User: The target is a prohead serine protease domain-containing protein from Gemmata, possibly just one domain of it. Where does this 73-residue minibinder sit on it?

Target: MGELFGLVCPFYRAGDAGTEYELADGRFERFAPSAFERTLSRRRDVRCDLLHNGEIRLGYTSDGTVRLWTDAAGLWCSVRLTGAGGAYVRELVAGRTLRGASVSFYPRASRSFTVGGKRVLEHLDVDLVAFSPVASPAYLATTVTVRGAPLEVLEGEML

Starting binder: LKVKKLDKITKEEYEESLELLLKYAGLSLDDDDIYAELFKEVVNGVTFIVAAYIDKNGIDQEFSFGLKDEYPN

Co-folded model of the target and the binder:
Amino acid sequence: MGELFGLVCPFYRAGDAGTEYELADGRFERFAPSAFERTLSRRRDVRCDLLHNGEIRLGYTSDGTVRLWTDAAGLWCSVRLTGAGGAYVRELVAGRTLRGASVSFYPRASRSFTVGGKRVLEHLDVDLVAFSPVASPAYLATTVTVRGAPLEVLEGEML
Amino acid sequence: LKVKKLDKITKEEYEESLELLLKYAGLSLDDDDIYAELFKEVVNGVTFIVAAYIDKNGIDQEFSFGLKDEYPN
């Protein structure tokens, strides 16, 4: 049994470049603390998958394999990892091949503005569709880890 | 709050966009000096309703609303 756990989307925090992302048009994308409130309160079904392999579905909020919540840092996940796909992702995260996360969403309300000469795109409300552990996250503040009981080690490394 | 529609916007689109604008911009219908323009933008095949205005501090504000009937499943 294993669990994928992490910060899958940070809320913007001043002074933390990992909580924003420069788009091709030069605007800095970021997420407001309100961004996921409607998704969570309306219990939208959100999936966890492995983006570079669209056939690997790790779970859904609707069946309880995925749990999502927010705090001041952003959107957090817990994913119960089962089956061959779960084992594959567990290996990649434990080996640090997958180091962060990304979200797939439809913007519902966003704001564009300029502060200090910096153009900003801020998502105020999104319809969250999915999230994935990834090797090269756009938001460097994202994190992923694998938790739970380790596999039994035949060499007796259980100190 | 005075709203000018620059594109063809249905009653339903207008009402939803106005609701979102009031919610997220902190505006009130009683804000006599705020003149917002509503128009459409298409980004990657998805239509957004954009509200643009100059706020009480003279700052350009632009809000974009993606109405759910315009998203793929």

Expert: Mainly along the target strand around Y106 to S112. The binder's fourth strand pairs with it through backbone hydrogen bonds from E62, S64 and G66, while its first helix reaches target R108, A109, L124 and D125. All structures and effects on binding described here come from computation rather than experiment.

User: What happens with binder mutations K to N at position 5, Y to F at 24 and F to P at 48?

Expert: Predicted affinity is about the same, so the parent sequence stays. F24 still rests against target A109 and L124 but lacks the hydroxyl to hydrogen-bond with D125. P48 gives up contact with target P107, and position 5 lies outside the interface. Neither lost contact appears essential here.

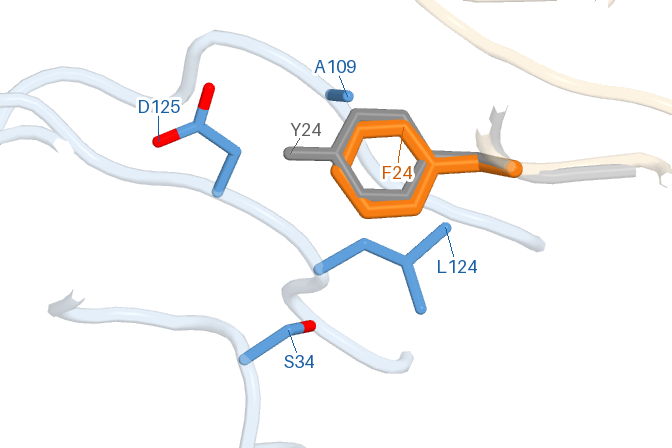
Y to F at position 24, with the old side chain gray, the new one orange, and target S34, A109, L124 and D125 blue. These views use one predicted model apiece and draw its polar contacts as dashes; a bond that most other predictions lack is treated as absent in the text.

User: And Y to R at position 24 with E to Y at 62?

Expert: This design is expected to be a weaker binder. It cannot be placed reliably, so its contacts are unknown. Charged arginine may suit the nonpolar target A109 and L124 poorly, but either mutation could be responsible.

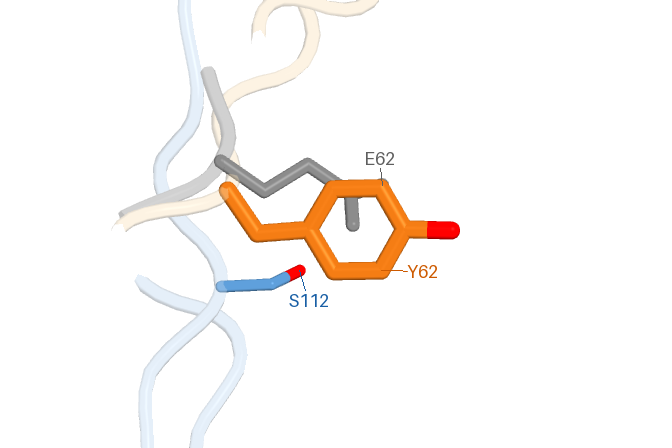
E to Y at position 62 near target S112, with the variant laid onto the earlier pose.

User: What about K to L at position 68 and Y to S at 71?

Expert: Predicted affinity is essentially unchanged, and neither is kept. In this binder loop, L68 removes a positive charge near target R42. S71 trades tyrosine's contacts with target Y106 and P107 for a hydrogen bond to target R44, while binder E70 settles against Y106. These changes may offset one another.

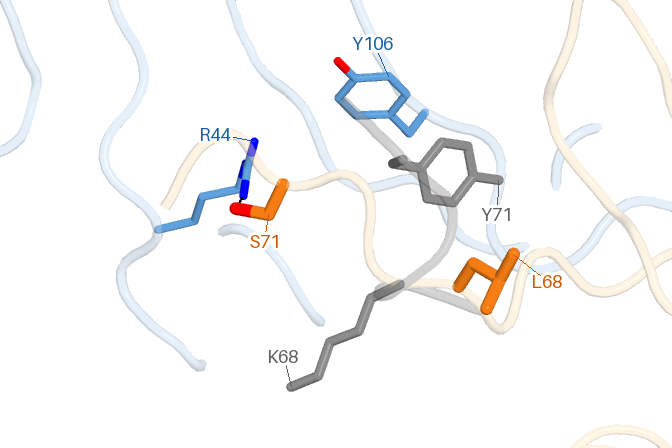
Y to S at position 71 and K to L at 68 near target R44 and Y106, with the old binder laid onto the new pose.

User: And D to E at position 60, F to Y at 63 and E to F at 70?

Expert: A large predicted gain makes this the parent sequence. Y63 lies against target R111 and L124 as phenylalanine did, positions 60 and 70 have no lasting contacts, and binder Y71 loses its hydrogen bond to the target P107 backbone. The contacts do not explain the gain.

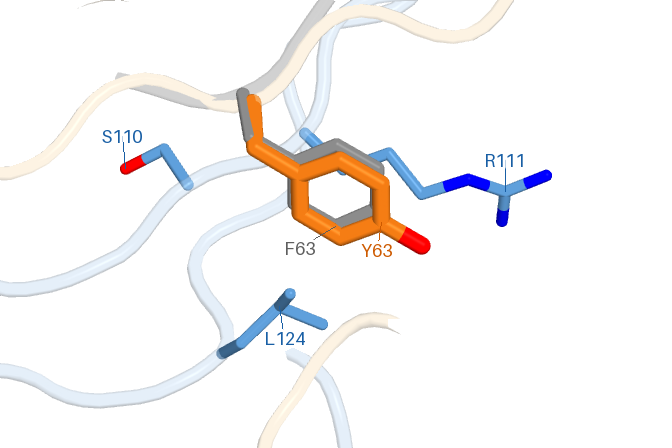
F to Y at position 63, with target S110, R111 and L124.

User: How about L to Q at position 20, F to I at 48 and Y to Q at 63?

Expert: Predicted affinity is far lower, with no dependable placement. In the parent sequence, L20 leans on target R108, F48 on P107, and Y63 on R111 and L124. Polar glutamines and a smaller isoleucine may provide less of that packing.

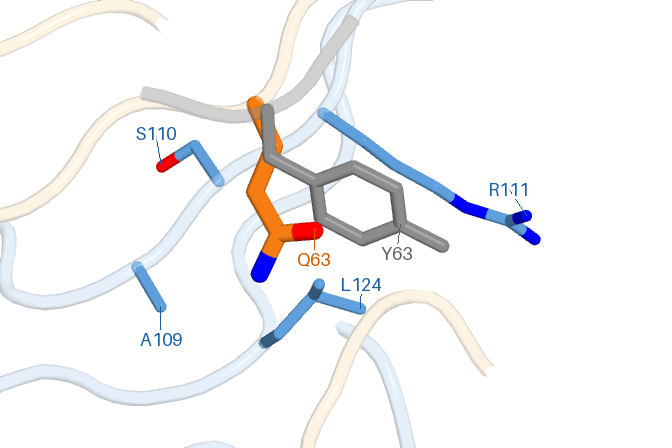
Y to Q at position 63, with target A109, S110, R111 and L124.

User: What does K to P at position 68 do alone?

Expert: The design is expected to be a stronger binder and becomes the parent sequence. Both residues only graze target R108. Proline may stiffen the loop while removing a positive charge near an arginine-rich surface.

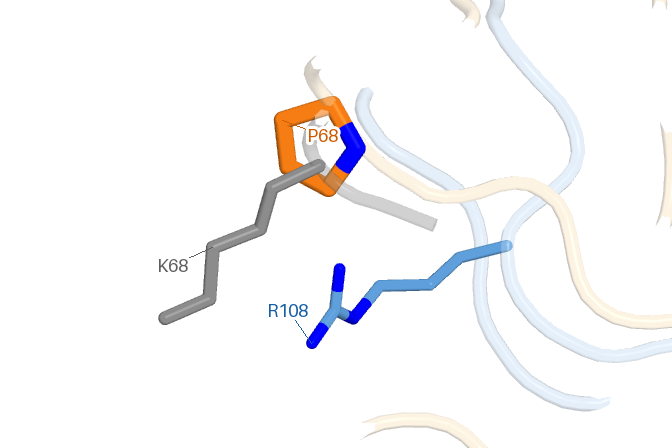
K to P at position 68, with target R108.

User: And L to V at position 20 with E to D at 62?

Expert: That brings a large predicted loss and an uncertain binding position. Both side chains shorten. Valine may fail to reach target R108, and aspartate, a poorer strand former, may disturb pairing with target S112.

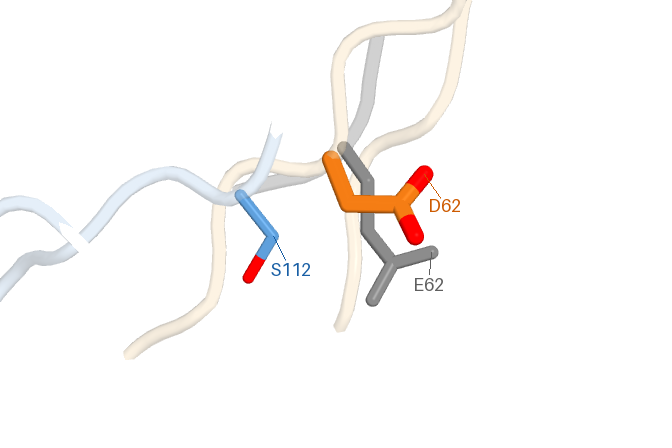
E to D at position 62, with target S112.

User: What about G to F at position 66?

Expert: Predicted affinity is much lower. F66 keeps the backbone pairing with target R108 and adds packing against P107 and R108. However, binder F48 loses target P107, and binder Y71 loses target D127. In this sequence, the ring seems to disrupt more than it adds.

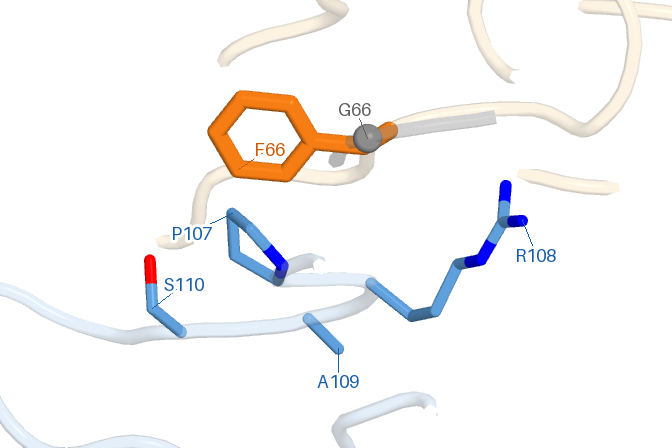
G to F at position 66, with target P107, R108, A109 and S110.

User: And E to Y at position 62 with P to R at 68?

Expert: This is a predicted loss. Y62 preserves the backbone pairing with target S112, but R68 puts positive charge near target R44, and binder Y71 parts from target D127. Repulsion or a looser loop could contribute, as could the tyrosine.

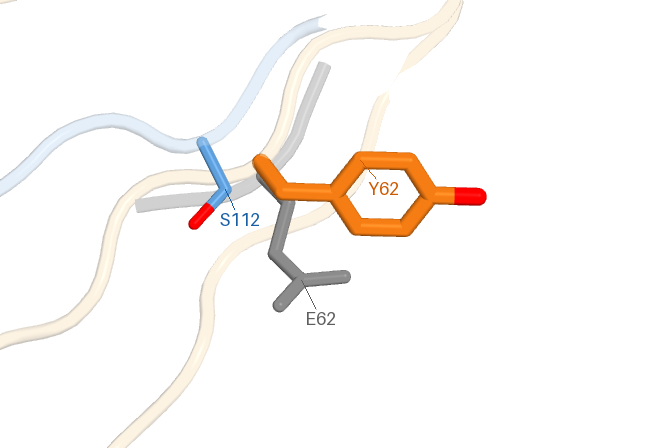
E to Y at position 62, with target S112.

User: What if L to R at position 20 accompanies E to Y at 62?

Expert: The design is expected to be a much weaker binder. Y62 still pairs with target S112. R20 forms a salt bridge with target D125 and a hydrogen bond to the R108 backbone, but sits near the positive target R38 and R108. Binder Y24 and Y71 lose hydrogen bonds to target D125 and D127, respectively. These costs may outweigh the new bridge.

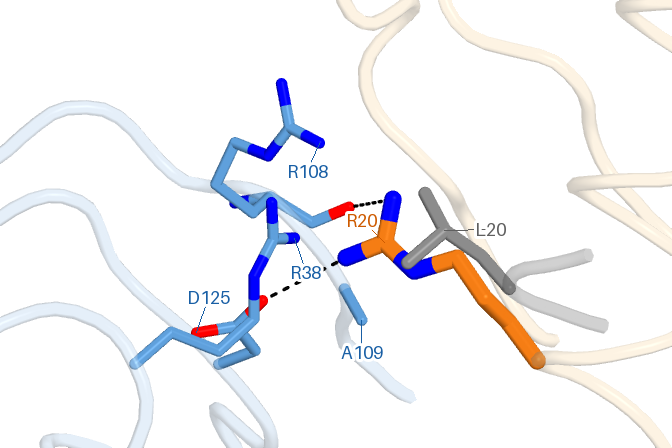
L to R at position 20, with target R38, R108, A109 and D125.

User: How about F to Y at position 48, Q to E at 61 and L to W at 67?

Expert: Predicted affinity is far lower. E61 turns a hydrogen bond with target R111 into a salt bridge, and binder Y63 gains a hydrogen bond there. Y48 still meets target P107, and W67 makes no stable contact. Binder Y24 and Y71 again lose their bonds to target D125 and D127, which may matter, but the cause is unclear.

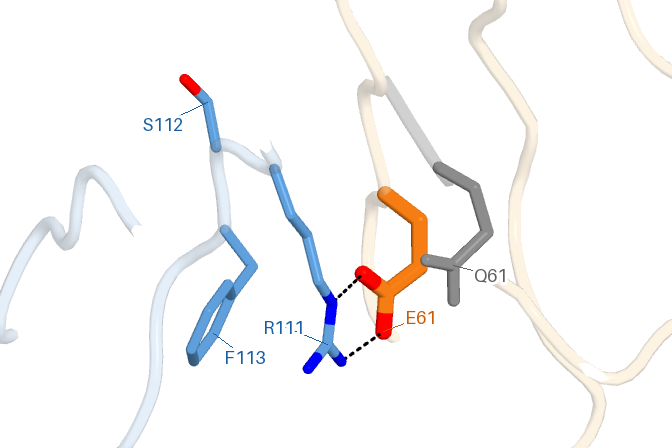
Q to E at position 61, with target R111, S112 and F113.

User: And Y to W at position 24 with Y to G at 63?

Expert: The predicted loss is large, and no reliable complex emerges. Both tyrosines cover target L124 in the parent sequence. Glycine removes a ring and may loosen the strand, while tryptophan may be too bulky beside target A109.

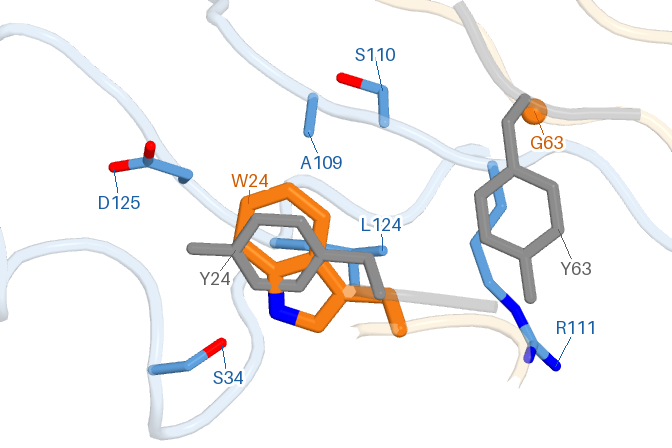
Y to W at position 24 and Y to G at 63, with target A109, R111, L124 and D125.

User: What about E to K at position 16 with G to F at 66?

Expert: Predicted affinity is higher, and this becomes the parent sequence. K16, in the first helix, gives up the salt bridge to target R108. That arginine now lies against binder F66 and gains hydrogen bonds to the F66 and P68 backbones. Binder D69 gains a salt bridge with target R38, and binder Q61 reaches target F113, although Y24 loses target D125 and F48 loses target P107.

Since F66 alone gives a large predicted loss from the same parent sequence, K16 makes the difference, perhaps by freeing R108 to rearrange. Its effect without F66 is unknown.

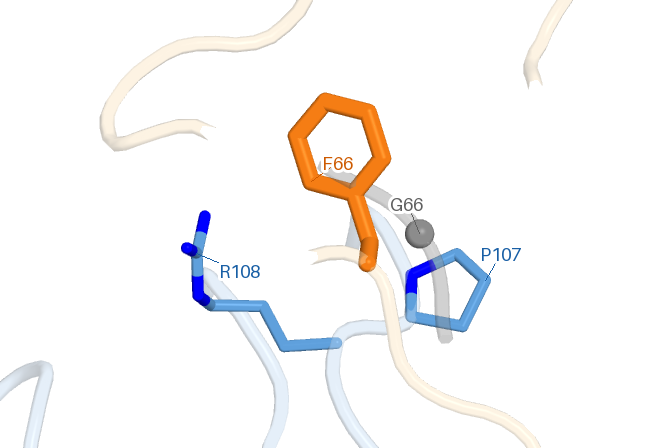
G to F at position 66, with target P107 and R108.

User: And I to N at position 59 with Q to I at 61?

Expert: This is expected to be a far weaker binder. N59 loses light contact with target F113 and T114. I61 cannot make glutamine's hydrogen bond to target R111 and only brushes S112 and F113. Binder P68 and Y71 also lose contacts, suggesting a disturbance that spreads along the strand.

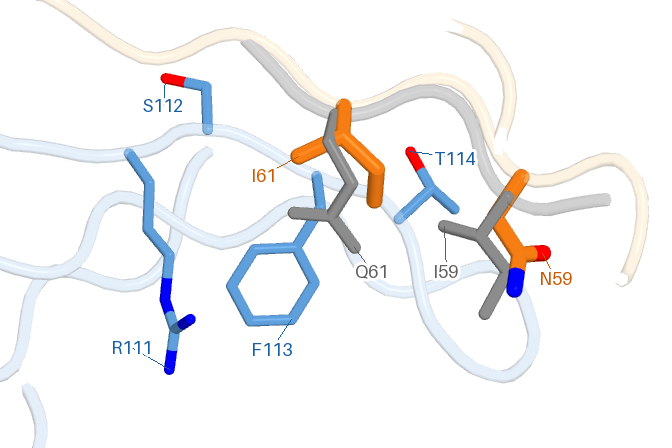
Q to I at position 61 and I to N at 59, with target R111, S112, F113 and T114.

User: What about L to F at position 21, F to Y at 39 and Q to I at 61?

Expert: Predicted affinity holds roughly level, so the parent sequence stays. Positions 21 and 39 remain off the interface. I61 now rests on target R111, binder Y63 hydrogen-bonds to that arginine, and binder I59 meets target V115. Isoleucine is tolerated here, which points toward N59 in the previous loss without proving it.

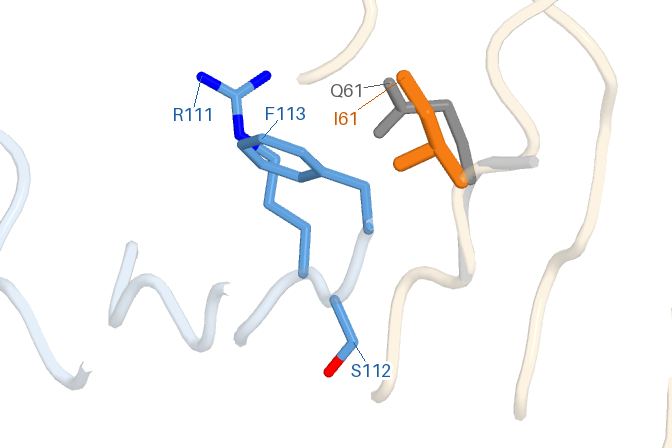
Q to I at position 61, with target R111, S112 and F113.

User: And E to D at position 60, S to Q at 64 and Y to F at 71?

Expert: The result is a predicted loss. D60 still skims target S112 to T114, and Q64 keeps the backbone pairing with target S110. F71 contacts target Y106, P107 and now R108, but loses the hydrogen bond to the P107 backbone. The missing hydroxyl may contribute, though its effect is not isolated.

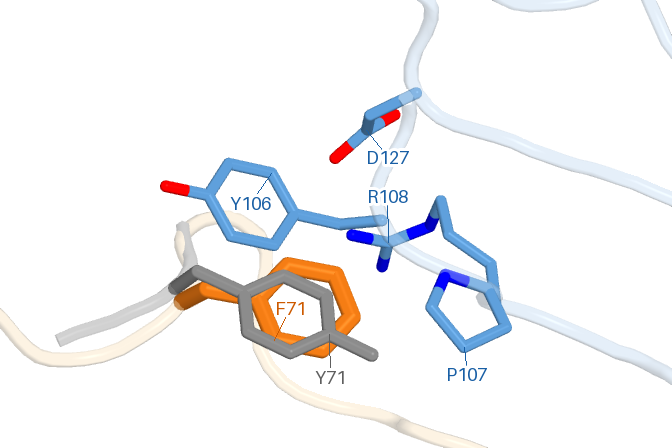
Y to F at position 71, with target Y106, P107, R108 and D127.

User: Which design is best overall?

Expert: The one carrying K16, E60, Y63, F66, P68 and F70. Its predicted affinity is far higher than the starting binder's, and its interface is modelled with confidence.

Final binder: LKVKKLDKITKEEYEKSLELLLKYAGLSLDDDDIYAELFKEVVNGVTFIVAAYIDKNGIEQEYSFFLPDFYPN

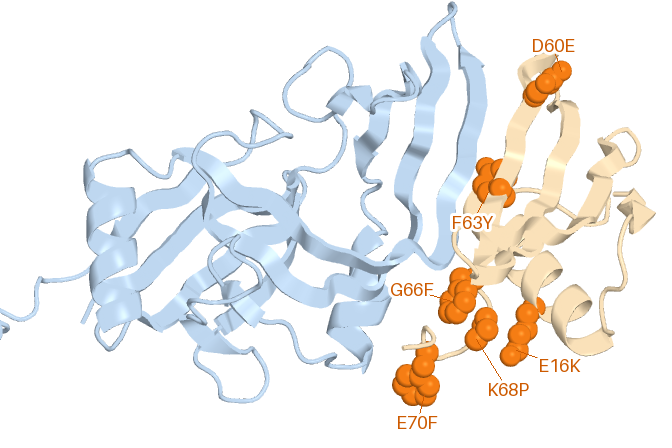
The final complex, with the target pale blue, the binder pale orange and side chains that differ from the start as orange spheres.

User: What does this target want from a binder?

Expert: The predictions favor a strand whose positions 62, 64 and 66 pair with the backbone of target S112, S110 and R108. Around it, they favor aromatic rings: 24, 63 and 65 over target A109, R111 and L124, and Y71 against target Y106 and P107. F66 is favored together with K16, alongside a loop with proline at 68 and an acidic D69 facing target R38. Position 61 can meet target R111 with glutamine or, in some settings, isoleucine.

They argue against F66 with E16 retained, arginine at 20 or 68 near the target's arginines, removing the ring at 63, and replacing L20, I59 or E62. Except for the first, those cautions rest on combined mutations, so the individual causes remain inferences.